Side-chain replacements in a minibinder against UbiX

The target was the flavin prenyltransferase UbiX.

Target sequence: MTKRVLVAITGASGAIYGVRLVKALKTLDAEIHLVVSRWGAETLKFETGMTASALKQEADMVYREDDLTAGPASGSFDLDAMVVIPCSMKTLAGIAHGYADNLIARAADCALKERRKLILVPRETPLNLIHIRNMAIVTEAGAVVIPASPSFWSKPQTVEELVDSVVERVIAHIGLFQDNAAKWDETGQSQ

Starting binder sequence: SRTSLLIRLKIYDYMQKQGTLTSEQAKRIYQVVLDNKAKVEAVKNASEEEVKALVKELAEQVKAQ

Here is the predicted structure of the unmutated complex.
Amino acid sequence: MTKRVLVAITGASGAIYGVRLVKALKTLDAEIHLVVSRWGAETLKFETGMTASALKQEADMVYREDDLTAGPASGSFDLDAMVVIPCSMKTLAGIAHGYADNLIARAADCALKERRKLILVPRETPLNLIHIRNMAIVTEAGAVVIPASPSFWSKPQTVEELVDSVVERVIAHIGLFQDNAAKWDETGQSQ
Amino acid sequence: SRTSLLIRLKIYDYMQKQGTLTSEQAKRIYQVVLDNKAKVEAVKNASEEEVKALVKELAEQVKAQ
């Protein structure tokens, strides 16, 4: 079954993490829903040279950050997973404290209350105690915090390979490494 | 699998550098890798040259569809 995934790109350093996730999802059985915050769009352009418009062309559905009438603002919107990548400390704080004043924070709030997968990929260094406490709060509420802390075990030779080590962890938590399970589900459950 | 994802992205990047990757072709990578799952999983023990050869082979299959 095709998974519906909402990807939110916010204004932390590491816009490439969001770009690589969208590319990876495009090669998987996923329906890609995308929202880019205003500062996320600025960071994307500054860090990668890519416009938000170019990235939006790769998605199946696109939403404005300020559109609280959009489907993802409702708990009835059937979403398999939401990923905030990169997740700014502003967005983390809003989620941690139920301050849902934009579509990204509201969609995350809905994911938590409906017990859907919410994956937050924070990038911030150093961390202060407020940041750390907010990560604990969202974890207790049911989110998975996957920091933008890449793995070197594969001996990456490019920035993309390094970034992809985080992206693959995100995709595993979405549940998209189960291609055979998806086919298996199409034929019915074996018990 | 992790191996499958890494190969998908290698095909994507390879084709994009060749200037031949359309949005539709990017989506076809899904099925091409699935159709070649055994070969893809075998790269865990493959040399760098064997991986490059597989990526080129699978990229040609994406183009052919």
């Amino acid at each position: 079954m095709t998974k519906r995934v909402l990807v939110a790109i916010t204004g932390a350093s590491g816009a490439i993490y969001g770009v690589r996730l969208v590319k990876a999802l495009k090669t998987l059985d996923a329906e890609i829903h995308l929202v880019v915050s205003r500062w996320g769009a600025e960071t994307l352009k500054f860090e990668t040279g890519m416009t938000a418009s170019a990235l939006k062309q790769e998605a199946d559905m696109v939403y404005r950050e300020d559109d609280l009438t959009a489907g993802p603002a409702s708990g009835s919107f059937d979403l398999d997973a939401m990923v905030v990548i990169p997740c700014s400390m502003k967005t983390l704080a809003g989620i941690a404290h139920g301050y849902a004043d934009n579509l990204i924070a509201r969609a995350a709030d809905c994911a938590l209350k409906e017990r859907r997968k919410l994956i937050l990929v924070p990038r911030e260094t150093p961390l202060n105690l407020i940041h750390i406490r907010n990560m604990a709060i969202v974890t207790e509420a049911g989110a998975v915090v996957i920091p933008a802390s890449p793995s070197f075990w594969s001996k990456p030779q490019t920035v993309e390979e390094l970034v992809d080590s985080v992206v693959e962890r995100v995709i595993a938590h979405i549940g998209l490494f189960q291609d055979n399970a998806a086919k298996w589900d199409e034929t019915g459950q074996s018990q | 699998s992790r191996t499958s994802l890494l190969i998908r992205l290698k095909i994507y990047d390879y084709m994009q550098k060749q200037g031949t990757l359309t949005s539709e072709q990017a989506k076809r990578i899904y099925q091409v890798v699935l159709d070649n799952k055994a070969k893809v999983e075998a790269v865990k023990n493959a040399s760098e040259e064997e991986v490059k050869a597989l990526v080129k082979e699978l990229a040609e299959q994406v183009k052919a569809q």

All structures and binding outcomes described here are computational predictions, and none was measured in an experiment.

The first design, Leu34Glu in the binder's second helix, was predicted to impair binding. Leu34 had only grazed the target's Asp179, and with glutamate there the binder could not be placed reliably. Repulsion between the two acidic side chains was a plausible cause. The starting binder remained the parent sequence, the best so far and the basis for the next design.

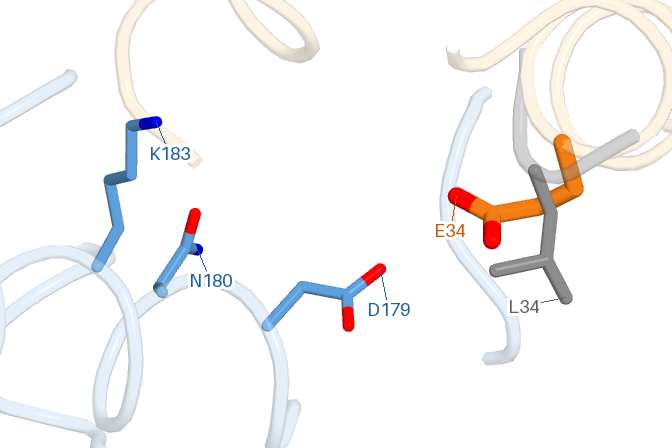
Leu34Glu near target Asp179, Asn180 and Lys183, with the old side chain in gray, the new one in orange and target residues in blue. The close-ups each come from a single predicted structure, whose polar contacts are dashed; the text counts only contacts that most of the models share.

Tyr30Ala, one turn earlier on that helix, gave a poorer predicted binder. The tyrosine had rested against the target's Thr27, Leu28 and Asp29, where a helix ends in a loop, whereas alanine scarcely reached Thr27. The replacement seemed to give up packing with nothing in return, and it was dropped.

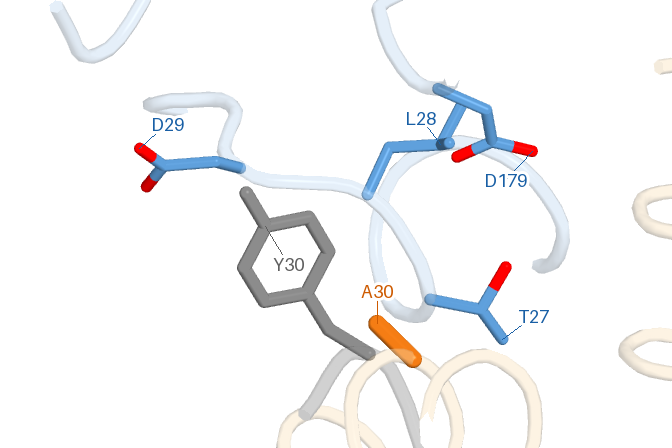
Tyr30Ala beside target Thr27, Leu28 and Asp29.

Leu9Gln, in the first helix, was predicted to impair binding severely. Leu9 had nestled against the target's Lys23, Ala24 and Asp164, spanning two helices, and the variant had no dependable pose. Even charged residues offer nonpolar carbon atoms for packing, and a polar amide probably suited that surface poorly. Leucine stayed.

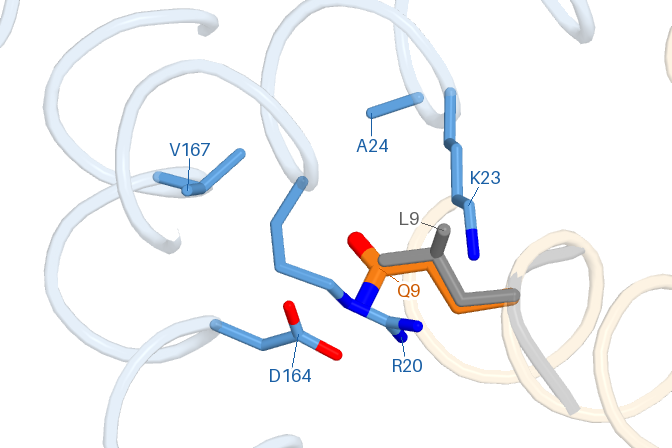
Leu9Gln laid onto the parent's pose, among target Arg20, Lys23, Ala24, Asp164 and Val167.

Ser1Gln + Ala26Glu + Leu34Glu made a far poorer predicted binder and was discarded. In the parent sequence, Ala26 lay against the target's Lys26, while Ser1 and Leu34 brushed its Phe177 and Asp179, respectively. No convincing complex emerged for the variant. Leu34Glu had been unfavorable alone, but the larger loss could not be assigned to any one replacement.

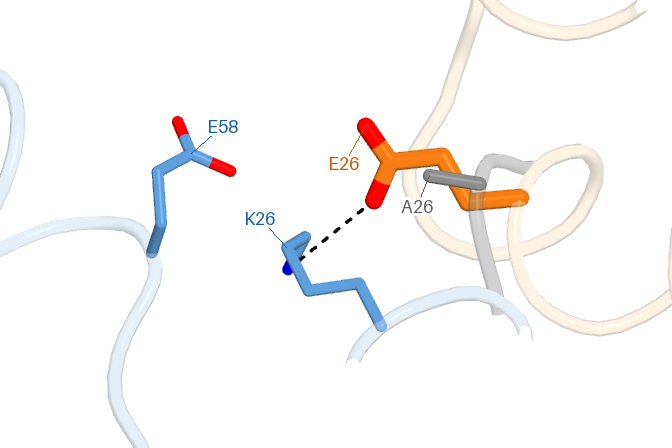
Ala26Glu with target Lys26 and Glu58.

With Ala26Gln alone, predicted binding was impaired. The small methyl group on the second helix had fitted against the target's Lys26, and the glutamine variant found no well-defined position. A longer side chain may have been hard to accommodate at such close range, so the parent sequence stood.

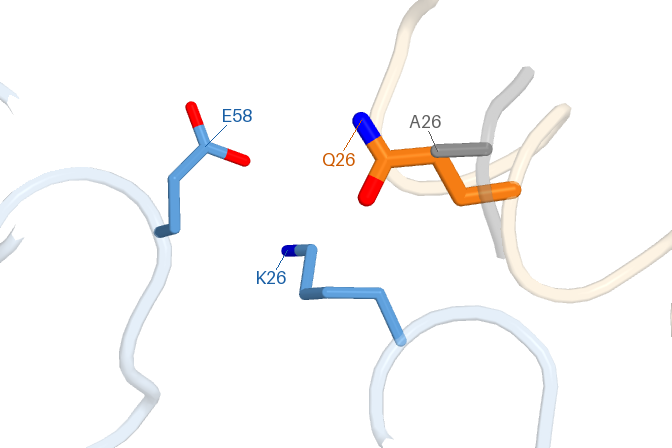
Ala26Gln beside target Lys26 and Glu58.

The next design, Ser1Trp + Ser23Trp + Leu34Gln, was a much poorer predicted binder. The binder's Ser23 had formed a hydrogen bond with the target's Lys26, while Ser1 and Leu34 made only glancing contacts. The variant could not be placed with confidence and was set aside. Losing the hydroxyl or adding two bulky rings might have been responsible, but these effects were not separated.

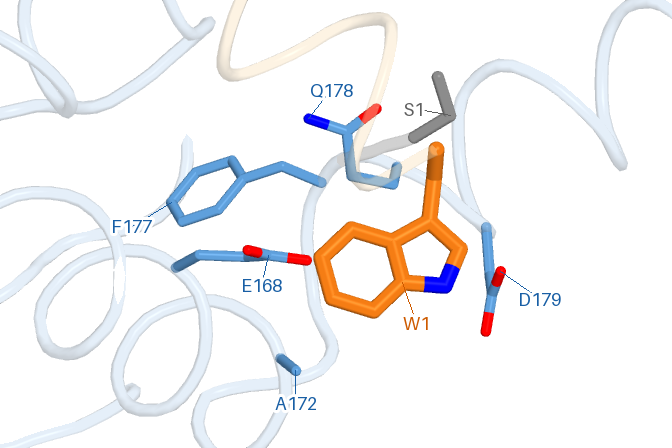
Ser1Trp near target Glu168, Ala172, Phe177, Gln178 and Asp179.

Ala26Val was predicted to impair binding. Valine kept the packing against the target's Lys26 and also reached its Thr27. However, binder Ser23 lost its hydrogen bond to target Lys26, and binder Lys27 lost its salt bridge to target Asp60. As with glutamine, extra bulk appeared to disturb the seating of the second helix, so that a local gain came at the neighbors' expense. Alanine was retained.

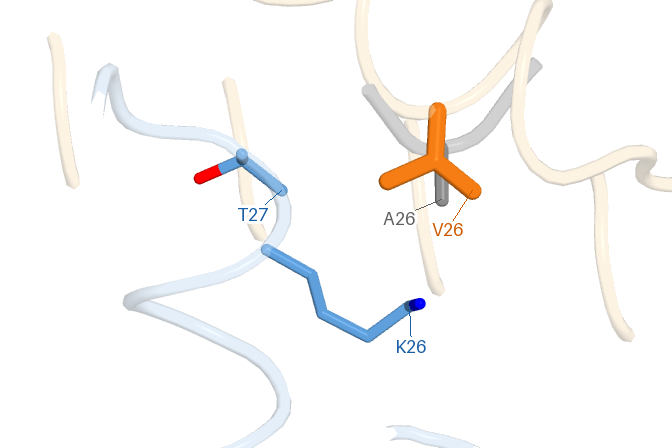
Ala26Val with target Lys26 and Thr27.

For Arg8Ala + Leu9Trp + Asp13Tyr, all in the first helix, the prediction was severely impaired binding. Binder Arg8 had leaned on target Thr27 and Leu28 and hydrogen-bonded to the Thr27 backbone, while binder Asp13 had formed a salt bridge with target Arg20. The design removed both charged groups and put a large ring in place of Leu9. Any of these might have explained its lack of a reliable pose, and none was kept.

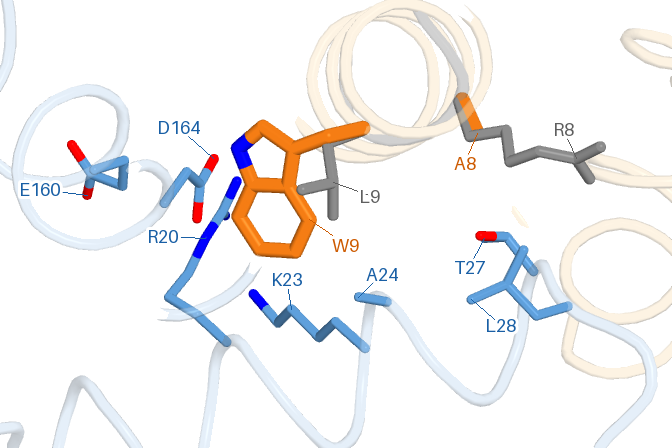
Leu9Trp and Arg8Ala laid onto the parent's pose, near target Arg20, Lys23, Ala24, Thr27, Leu28 and Asp164.

Leu9Trp + Lys10Arg + Ala26Asp produced a far poorer predicted binder, leaving the parent sequence unchanged. No trustworthy complex was obtained. Binder Lys10 had paired with target Glu161, a salt bridge that arginine could in principle preserve. The other two replacements enlarged side chains at positions already found sensitive, making them likelier causes, although neither was tested alone.

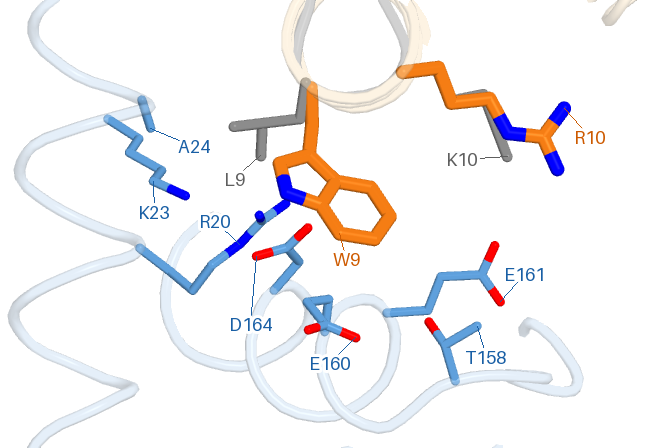
Leu9Trp and Lys10Arg laid onto the parent's pose, near target Lys23, Ala24, Glu161 and Asp164.

Tyr12Gln, in the first helix, was predicted to impair binding greatly. The aromatic ring had lain across the target's Lys23 and Thr27, a helical turn apart, and without it the binder had no clear pose. Glutamine can form hydrogen bonds but lacks the broad, flat face that probably mattered here. Tyrosine remained.

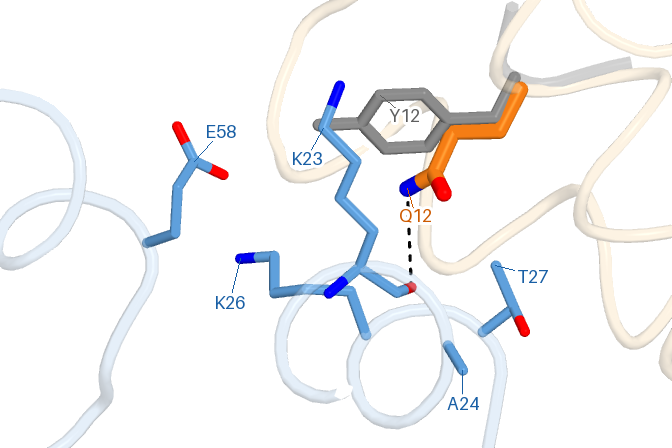
Tyr12Gln among target Lys23, Ala24, Lys26 and Thr27.

Leu34Lys left predicted binding about the same and was not adopted. Leucine's faint contact with the target's Asp179 disappeared, and lysine found no lasting partner despite its complementary charge. This suggested that the earlier Leu34Glu result owed more to the added negative charge than to the loss of leucine.

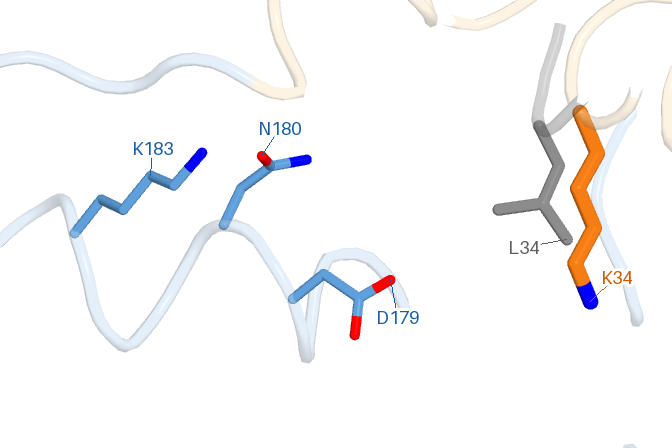
Leu34Lys near target Asp179, Asn180 and Lys183.

Gln16Glu, in the first helix, was predicted to improve binding. Glutamine's hydrogen bond to the target's Lys23 became a salt bridge. Glutamate has nearly the same size and shape, so it probably added electrostatic attraction while preserving a geometry that already fitted. This design became the parent sequence.

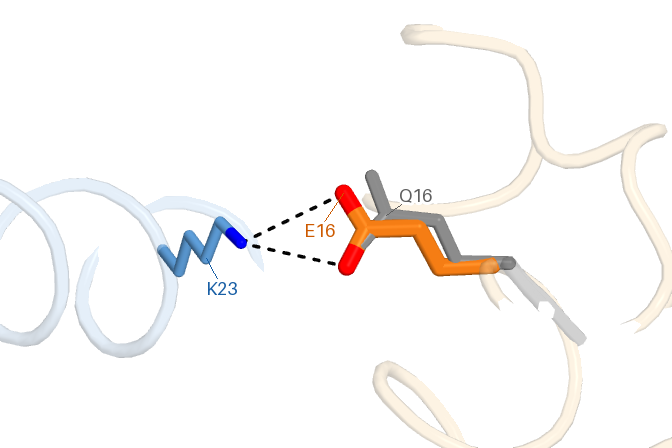
Gln16Glu with target Lys23.

Adding Lys27Arg in the second helix gave a better predicted binder. Arginine kept lysine's salt bridge to the target's Asp60, packed against its Lys26, and donated hydrogen bonds to the target backbone at Lys26, Leu28 and Ala30. A guanidinium group can engage several acceptors at once, which suits the exposed carbonyls at the end of a helix. That apparently outweighed the nearby positive charge of target Lys26. The parent sequence now carried Gln16Glu + Lys27Arg.

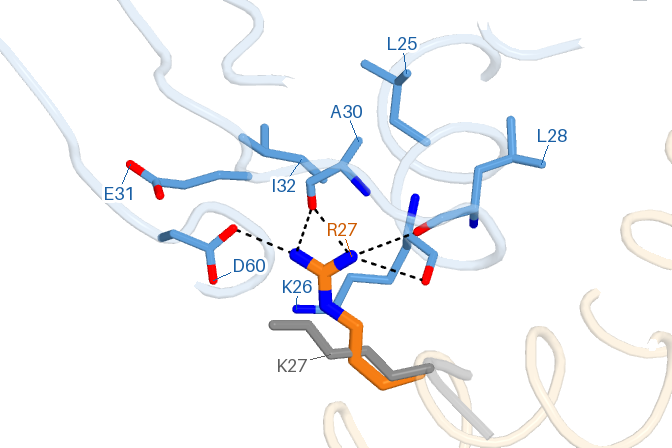
Lys27Arg among target Lys26, Leu28, Ala30 and Asp60.

Gln25Gly + Tyr30Ser + Lys52Leu was predicted to improve binding. Binder positions 25 and 52, in the second and third helices, had no consistent target contact before or after. Ser30 kept only the packing against target Leu28, but its backbone formed a hydrogen bond with that of target Thr27. Binder Arg27 gained packing and a salt bridge with target Asp29 while losing its hydrogen bond to the Leu28 backbone. Elsewhere, binder Tyr12 regained the contact with target Thr27 seen in the starting design, and binder Arg2 lost its salt bridge to target Glu168.

A smaller residue at position 30 may have let the second helix resettle and opened the target's Asp29 to Arg27, which was absent when Tyr30Ala was tried. Still, no replacement was isolated, so none could take the credit alone. All three entered the parent sequence.

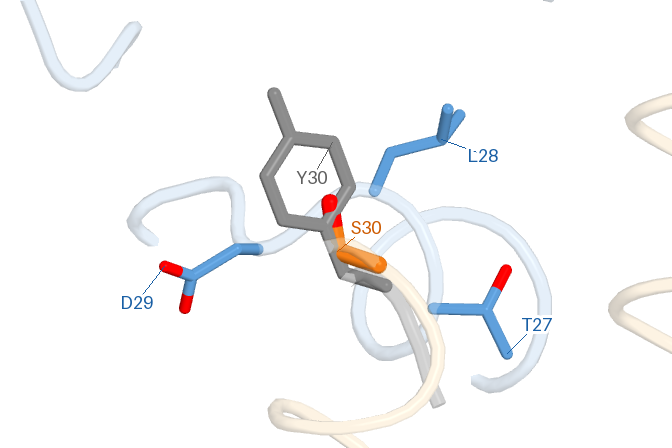
Tyr30Ser beside target Thr27, Leu28 and Asp29.

Leu6Lys + Asp13Asn + Lys44Leu yielded a poorer predicted binder. In the first helix, Leu6 had just skimmed the target's Asp164, whereas lysine packed against its Glu168 and formed a salt bridge there. Binder Arg2 recovered its own bridge to Glu168 but stopped packing against it. Meanwhile, Asn13 made only a hydrogen bond to target Arg20 in place of a salt bridge, and binder Leu9 lost its packing against target Lys23. Position 44, in a binder loop, had no stable contact either way. The losses may have outweighed the new ion pairs, though the individual effects were unknown, and the design was rejected.

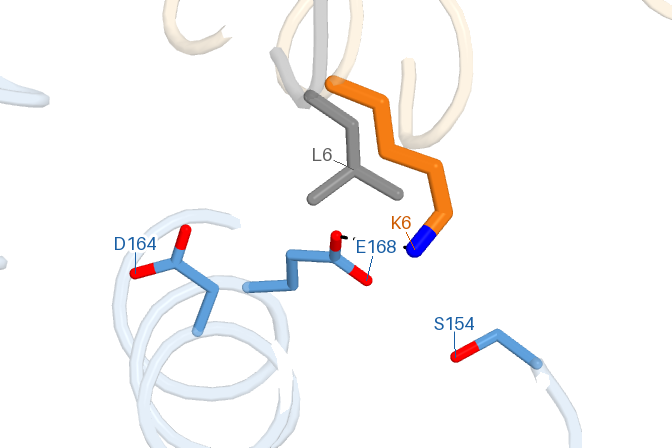
Leu6Lys near target Ser154, Asp164 and Glu168.

The best design overall was Gln16Glu + Gln25Gly + Lys27Arg + Tyr30Ser + Lys52Leu, a far better predicted binder than the starting sequence, with a confidently modelled interface.

Final binder sequence: SRTSLLIRLKIYDYMEKQGTLTSEGARRISQVVLDNKAKVEAVKNASEEEVLALVKELAEQVKAQ

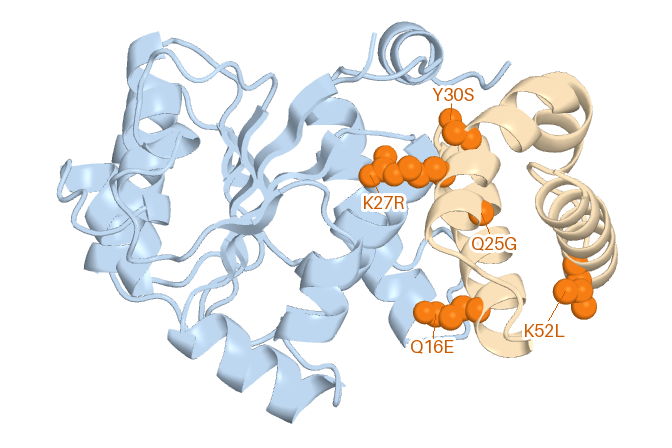
The final complex, with the target in pale blue, the binder in pale orange and side chains that differ from the start as orange spheres.

Taken together, the predictions favored a first helix with nonpolar packing surrounded by complementary charges. Single replacements supported leucine at binder position 9, against target Lys23, Ala24 and Asp164, and an aromatic ring at 12, across target Lys23 and Thr27. They also favored glutamate at 16, facing target Lys23. Other contacts persisted without being tested singly: binder Leu5 with target Glu168 and Ile171, Arg8 with the target's Thr27 backbone, Lys10 with target Glu161, and Asp13 with target Arg20.

On the second helix, the predictions favored a small alanine at 26 and an arginine at 27 able to reach the target's Asp29, Asp60 and nearby backbone. Binder Ser23 and Ile29 kept their contacts with target Lys26 and Thr27, respectively. Serine at 30 was supported only together with Gly25 and Leu52, with Arg27 already present. The predictions argued against glutamine at 9 or 12, larger residues at 26, glutamate at 34 and, in the starting sequence, alanine at 30. They also disfavored designs that gained a contact while giving up the salt bridge to the target's Arg20 or Asp60.